# Designing a minibinder for YtxJ

Target, the bacillithiol system protein YtxJ from Fodinibius: MGLFDSIKGAFSGPEPADCWHVLEKPEEVSDVAEASRTSPQLIYKHSYRCATCLFARQRIEDIADDIRKKATLHFVDVLARRPVSDRITEMLAVRHESPQLLLLYRGKVVWHASHGAIKADAVLSELKKLDVPVDT

Starting design, an 80-residue minibinder: PSRFDEEFLRFLRLALDEFRDDLRNRRGLDRDMFEYFQEELEDFEAAAKEMDDQELEDQVRRQVQAMRRYLRQLQAAASG

Predicted structure:
């Protein structure tokens, strides 16, 4: 960490939209994995010290209504909730990156993407591959 | 420009001004500081490529490149 941690702490961007279920405690990761047995779950790992995270969050929020037809959307502040982020890495065995989006279904990570790979069409395409009814 | 473009520009200005102020008050960089600044500049370059407004993207790239040149000058002055 550099000398300017306080500067990066001010980089918050727009407030998170109402579409997010914010994960606060590491045991909630187990709850999300359990919920994924029957319903797709997306975990988004966000860093407020990462400029590219701002734009990744924008891309997800732009399609959040479509996402929520099939999946629950979860938000992790990886700096403020490091134990949650660590638990995700430990439990799901995907190398930590930020920004990072993980798709869980049937208790497994079935897809993940980081940085520029977090794209609206990729997310919606992966959700469509899952044999899950659209909840209208 | 999108609201995210505007927020990024606001943060970028603050971050670069603080980098310049801190670097101006130092005679050189230790390795940890240089690595930190390099990582931050890479993040800014990557974020610039995601901006909606092309003119703003060009402005960001120029500012980042100017800071990279400044860091190289300071690193060269500090190395034996």
């Amino acid at each position: 960490m550099g000398l300017f941690d306080s500067i990066k702490g001010a980089f918050s961007g727009p407030e998170p939209a109402d579409c997010w279920h914010v994960l606060e405690k590491p045991e909630e990761v187990s709850d999300v994995a359990e919920a994924s047995r029957t319903s797709p779950q997306l975990i988004y790992k966000h860093s407020y010290r990462c400029a590219t995270c701002l734009f990744a969050r924008q891309r997800i929020e732009d399609i959040a209504d479509d996402i929520r037809k099939k999946a629950t959307l979860h938000f992790v502040d990886v700096l403020a909730r490091r134990p949650v982020s660590d638990r995700i890495t430990e439990m799901l065995a995907v190398r930590h990156e930020s920004p990072q989006l993980l798709l869980l279904y049937r208790g497994k990570v079935v897809w993940h993407a980081s940085h520029g790979a977090i794209k609206a069409d990729a997310v919606l395409s992966e959700l469509k591959k899952l044999d899950v009814p659209v909840d209208t | 420009p999108s609201r995210f473009d505007e927020e990024f520009l606001r943060f970028l200005r603050l971050a670069l001004d603080e980098f310049r102020d801190d670097l101006r008050n130092r005679r050189g960089l230790d390795r940890d500081m240089f690595e930190y600044f390099q990582e931050e500049l890479e993040d800014f370059e990557a974020a610039a490529k995601e901006m909606d407004d092309q003119e703003l993207e060009d402005q960001v790239r120029r500012q980042v490149q100017a800071m990279r040149r400044y860091l190289r000058q300071l690193q060269a002055a500090a190395s034996g």

The site combines a target helix carrying A51, T52, L54, F55, Q58 and R59, the preceding loop with R49 and C50, and a largely hydrophobic N-terminal stretch that includes F4, I7, F11 and P14. The binder meets it with helices 1 and 2.

Every structure here is predicted, and every binding outcome is inferred from those predictions rather than measured. Each design is built on, and compared with, the best one so far, called the baseline.

## Helices 1 and 2 across the site

If the binder undergoes D to L at position 43 and A to L at position 46, its complex with the target is predicted to form less readily. On binder helix 2, D43 lies against target C50 and A51 and hydrogen bonds to T52 and the backbone of A51 and T52, while binder A46 only grazes T52. The variant has no reliable pose. Leucine cannot make those side-chain bonds, a plausible cost, though either substitution could be responsible.

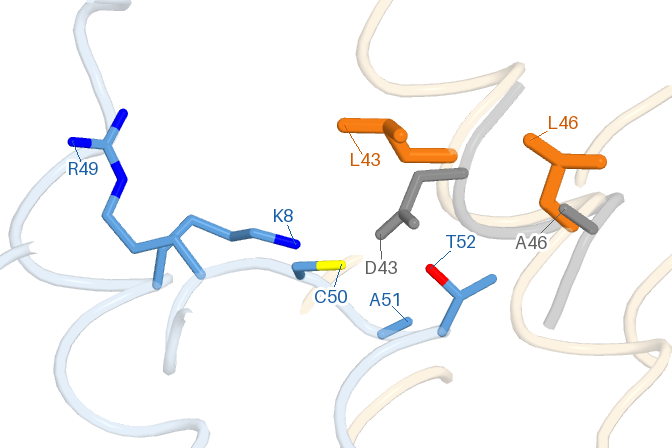
D to L at position 43 and A to L at position 46, with old side chains gray, new ones orange, and target residues, including C50, A51 and T52, blue. Dashes in these pictures mark polar contacts in a single prediction; the discussion ignores those that don't recur across predictions.

In the presence of R to H at position 3 and D to N at position 22, predicted binding appears diminished. These helix 1 residues only brush target P14 and L3, respectively, yet the variant cannot be placed with confidence. Such light contacts do not explain the loss.

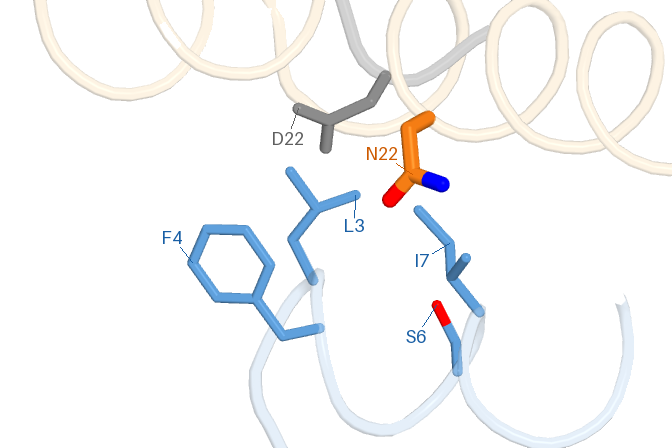
D to N at position 22, with target L3, F4 and I7.

It seems that the variant with F to M at position 11 and Y to F at position 36 binds more strongly than the baseline in the model. Binder position 11 leaves target I7 and F11 for A51, while position 36 sheds its hydroxyl and stays against target F4. Binder R3 also gains a salt bridge to target E61. Flexible methionine may fit better beside the small alanine, but the two effects cannot be separated. Both substitutions are carried forward.

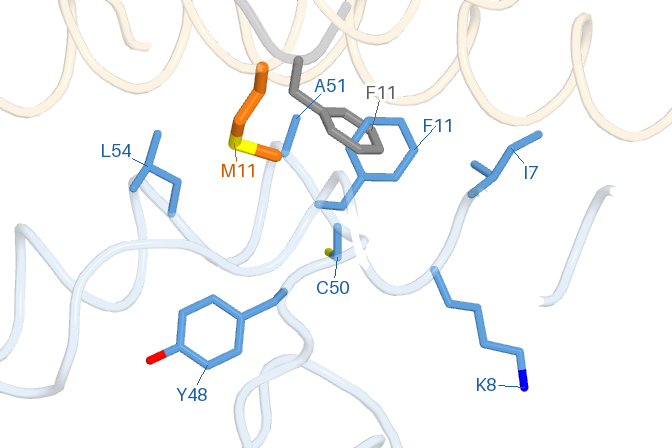
F to M at position 11, with target I7, F11 and A51.

If M to L at position 33 goes ahead, the baseline is expected to be roughly matched as a binder. Neither side chain holds a target contact from this helix 2 position, which fits the result, although binder D43 picks up a bond to the target T52 backbone. The baseline keeps methionine.

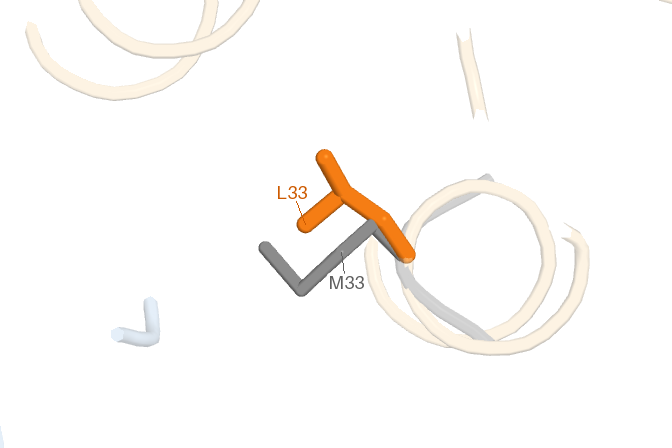
M to L at position 33, with no target residue close enough to draw.

## Acidic side chains facing the target

In the predictions, D to S at position 43 appears to compromise binding. Aspartate nestles against target C50 and A51 and hydrogen bonds to A51 and T52, whereas serine hardly reaches the latter two. A carboxylate suits the exposed backbone NH groups at the start of a helix, and serine is probably too short, as well as uncharged, to take its place.

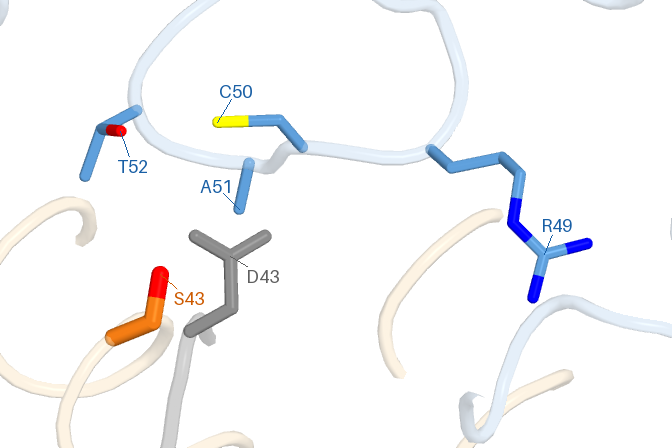
D to S at position 43, with target C50, A51 and T52.

In the event of E to K at position 7 and R to E at position 10, computed affinity will probably decrease. On helix 1, lysine keeps the contacts with target P14 and L54 and adds G13, while position 10 loses its faint touch on target A10. The reversed charges may be unfavorable, but the contacts offer no clear cause.

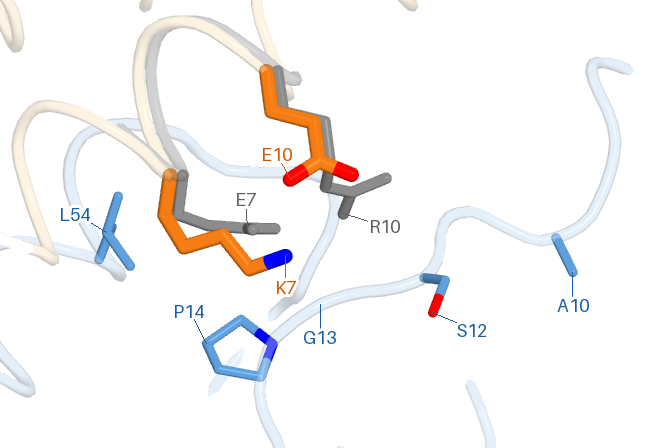
E to K at position 7 and R to E at position 10, with target A10, G13, P14 and L54.

If the binder undergoes E to L at position 40, the complex is predicted to form about as readily. This helix 2 position trades a salt bridge with target R49 for hydrophobic contact with I7. Elsewhere, binder M11 reaches target L54 and binder D43 bonds to the T52 backbone, but binder R3 nears the like-charged target R57. Gains and losses may cancel, and E40 stays.

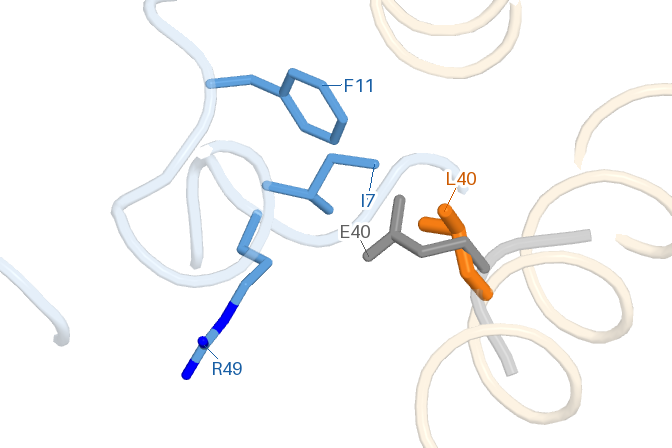
E to L at position 40, with target I7, F11 and R49.

With E to I at position 7 and D to E at position 43, modelled binding appears diminished. Isoleucine preserves the contacts with target P14 and L54. Glutamate bonds to target T52 but gives up C50 and the A51 backbone bond, suggesting that it is too long for this spot. The salt bridge from binder R3 to target E61 also disappears, as does the contact between binder F4 and target F55. Neither substitution is tested alone.

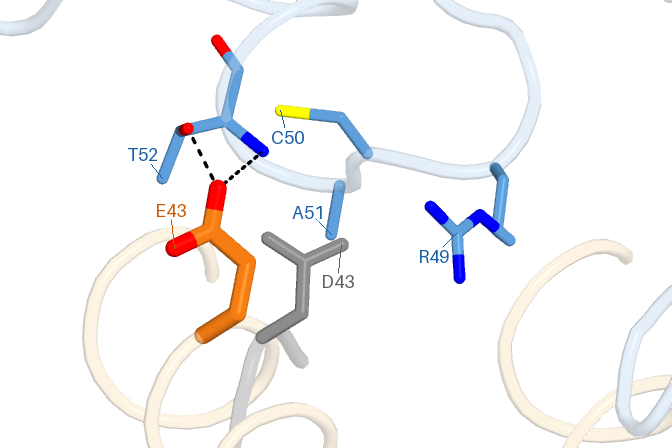
D to E at position 43, with target C50, A51 and T52.

## The edges of the interface

The variant with F to T at position 4 is predicted to bind more strongly than the baseline. Near the start of binder helix 1, threonine touches target L54, F55 and Q58 as phenylalanine does, and adds a hydrogen bond to Q58. A small polar group may suit that glutamine better than a large ring. Binder D43 gains the bond to the target T52 backbone, while binder R3 loses its salt bridge. T4 is carried forward.

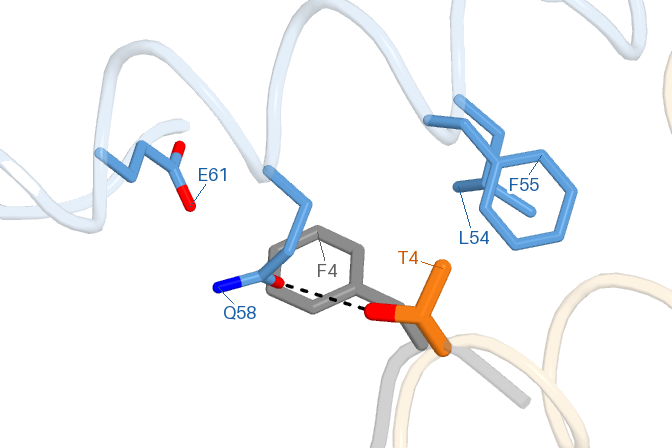
F to T at position 4, with target L54, F55 and Q58.

If P to S at position 1 and F to Y at position 37 go ahead, the baseline is expected to be outperformed. Neither residue at the binder's N-terminus holds a steady contact, and position 37 on helix 2 loses target L3. The binder shifts on the target, and the contacts leave the gain unexplained. Both substitutions join the baseline.

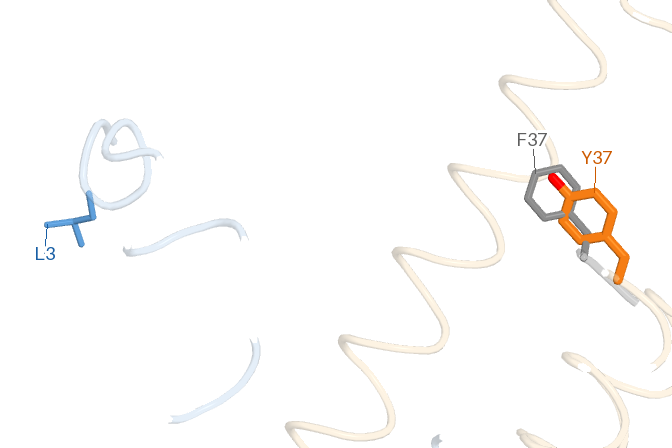
F to Y at position 37, with target L3.

## Along the target helix and its preceding loop

In the model, D to N at position 43 with E to Q at position 50 appears to compromise binding severely. In the baseline, binder D43 bonds to target A51 and T52, and binder E50 rests on target F55 and forms a salt bridge with R59. The amides keep roughly the same shapes, yet no dependable pose emerges, suggesting that charge matters at one or both positions.

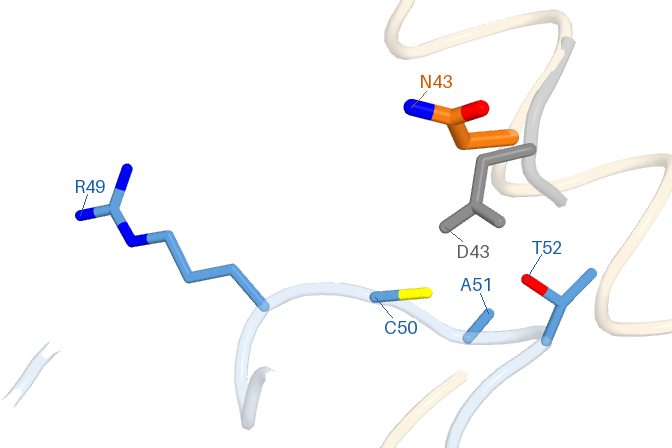
D to N at position 43, with target C50, A51 and T52.

In the event of F to L at position 8 and D to T at position 43, predicted affinity will probably fall sharply. Binder F8, on helix 1, covers target A51 and F55, beside the hydrogen bonds of binder D43. The variant has no reliable placement. Leucine offers less surface and threonine lacks the carboxylate, so both may weaken the same patch.

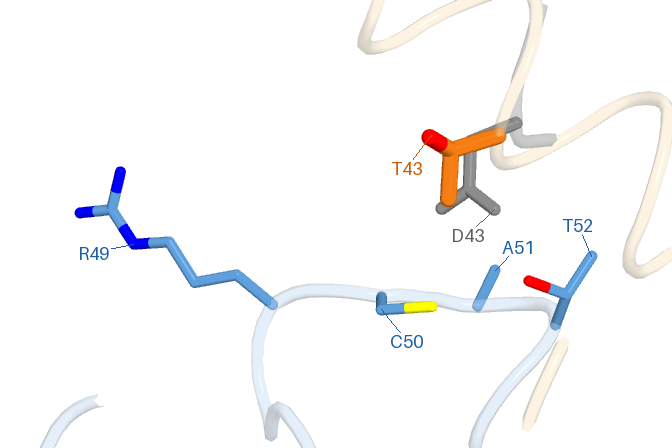
D to T at position 43, with target C50, A51 and T52.

If the binder undergoes E to F at position 7 and R to Y at position 10, the complex is predicted to form far less readily. Position 7 moves from target P14 to L54, position 10 loses its slight contact with target A10, and the pose changes. Two aromatic rings may be hard to accommodate in place of flexible, charged chains.

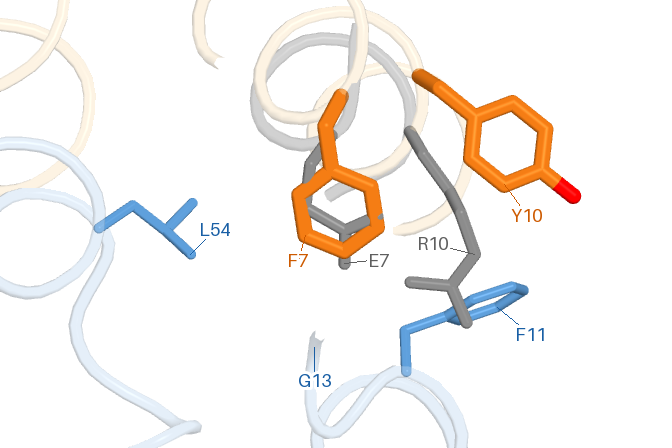
E to F at position 7 and R to Y at position 10, with target F11, G13 and L54.

In the presence of T to V at position 4 and E to L at position 50, computed binding appears diminished. Valine touches target L54, F55 and Q58 but cannot make threonine's hydrogen bond. Leucine meets target T52 and F55 but forfeits the R59 salt bridge. The binder moves, bringing its F36 onto target F4, yet the added packing apparently fails to repay the lost polar contacts.

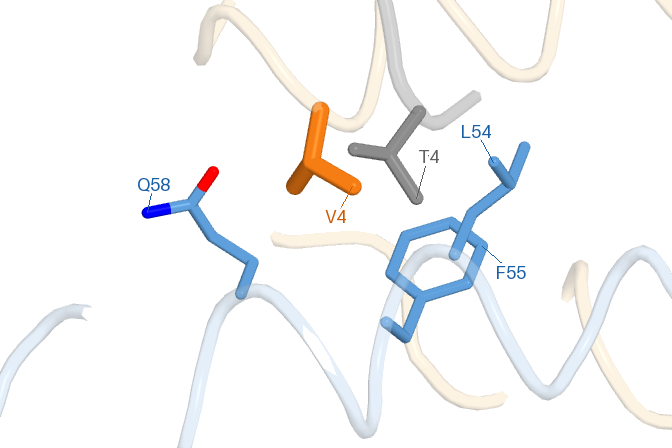
T to V at position 4, with target L54, F55 and Q58.

It seems that the variant with E to I at position 18 binds far less strongly than the baseline in the prediction. Binder E18, on helix 1, only skims target R49, and the variant cannot be confidently positioned. That contact hardly explains so large a loss, though attraction between the opposite charges may contribute.

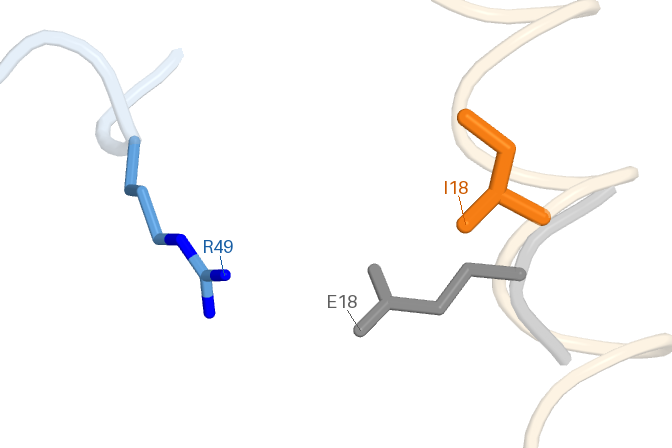
E to I at position 18, with target R49.

## Helix 2 and the target's N-terminal stretch

If M to L at position 33 and E to Y at position 50 go ahead, the baseline is predicted to be outperformed. Tyrosine lies against target F55 and R59, replacing a salt bridge with the packing that a ring can offer phenylalanine and arginine. Binder L33 lightly touches target I7 and K8. As the pose shifts, binder R10 bonds to the target S12 backbone, and binder M11 and A15 meet target F11. The earlier neutral result for L33 points toward tyrosine, but it comes from a different baseline. Both substitutions are kept.

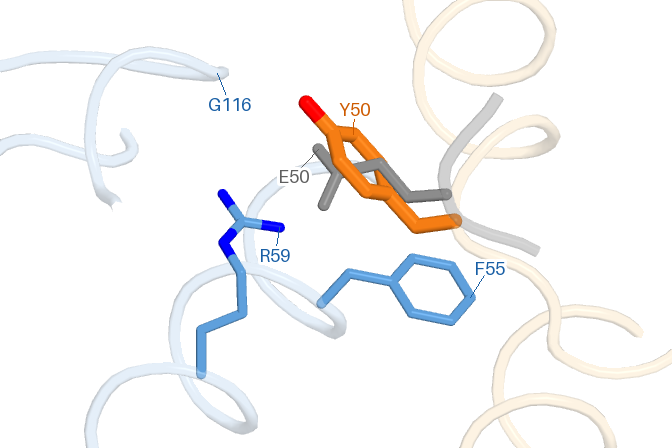
E to Y at position 50, with target F55, R59 and G116.

In the predictions, L to E at position 33 with D to R at position 43 appears to compromise binding greatly. Binder L33 is peripheral, near target I7 and K8, whereas binder D43 touches target M1, C50 and A51 and bonds to A51 and T52. No trustworthy pose remains. A long, positive arginine probably suits the start of the target helix poorly, although the new glutamate may also contribute.

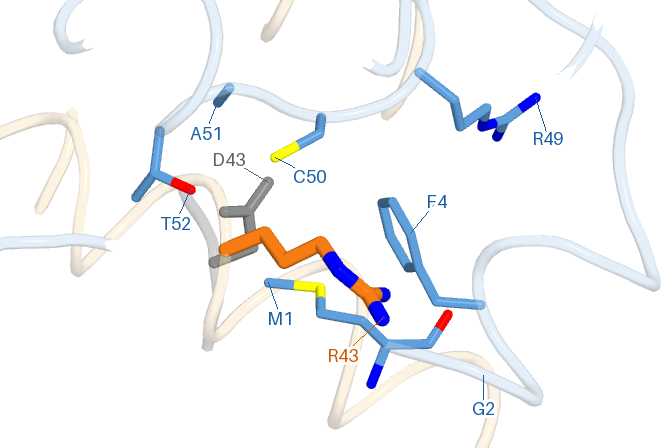
D to R at position 43, with target M1, C50, A51 and T52.

In the event of Y to M at position 37 and Y to W at position 50, modelled affinity will probably drop steeply. Position 37 loses a marginal contact with target K8. Tryptophan keeps target F55 but leaves R59 for T52, H115 and G116. The binder shifts and its D22 meets target L3, while its E7, R10 and M11 lose their links to target P14, the S12 backbone and C50, respectively. The larger ring may gain its contacts at the expense of helix 1, though it is not tested alone.

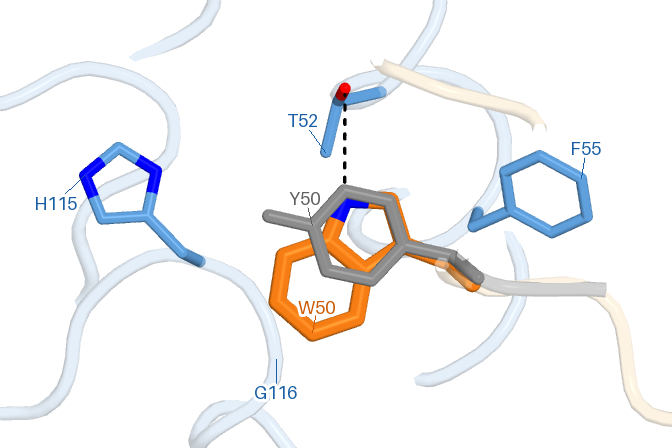
Y to W at position 50, with target T52, F55, H115 and G116.

If the binder undergoes E to N at position 7 and L to I at position 56, the complex is expected to form much less readily. Binder E7 rests on target P14, while binder L56, in helix 3, has no lasting target contact. The variant's pose is uncertain. Both new residues favor helices less than the old ones, so the cost might lie in the binder's own fold.

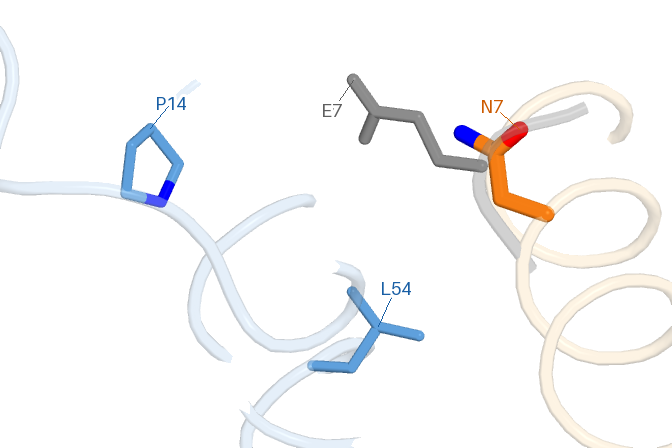
E to N at position 7, with target P14 and L54.

## The interface as a whole

The best design overall is: SSRTDEEFLRMLRLALDEFRDDLRNRRGLDRDLFEFYQEELEDFEAAAKYMDDQELEDQVRRQVQAMRRYLRQLQAAASG

It carries S1, T4, M11, L33, F36, Y37 and Y50 as its changes, has a confidently modelled interface, and is predicted to bind far better than the starting design.

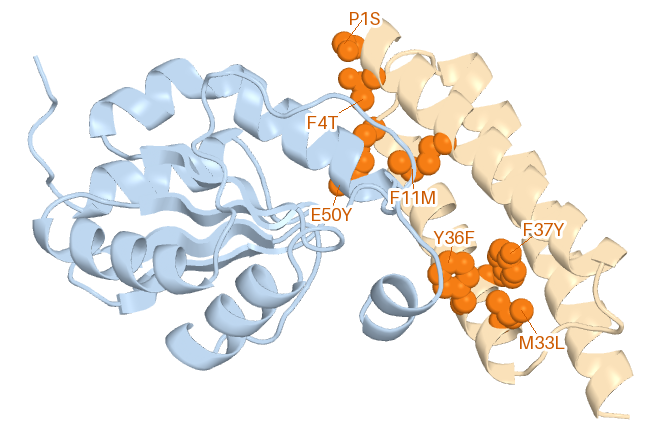
The final complex, with the target pale blue, the binder pale orange and side chains that differ from the start as orange spheres.

The predictions favor aspartate at binder position 43, hydrogen bonded to target A51 and T52. Every design that replaces it fares worse, although only serine is tested alone. Around it they favor hydrophobic cover: binder F8, M11, F44 and A47 all meet target A51, and F8 and A47 also meet F55. Further along the target helix, they favor a small hydrogen-bonding threonine at position 4 beside target Q58 and, on less direct evidence, tyrosine at position 50 against target F55 and R59.

Toward the target's N-terminus, the best model places binder M11, L14 and A15 on target F11, and binder F36 on target F4 and I7. Binder E7 rests on target P14, binder R10 bonds to target S12, and the binder's acidic E18, D22 and E40 pair with target K8 or R49. Of these acids, E40 can become leucine with little predicted change, whereas isoleucine at position 18 is strongly disfavored. The predictions also argue against replacing E7 or enlarging position 50 to tryptophan, though both warnings come from paired substitutions.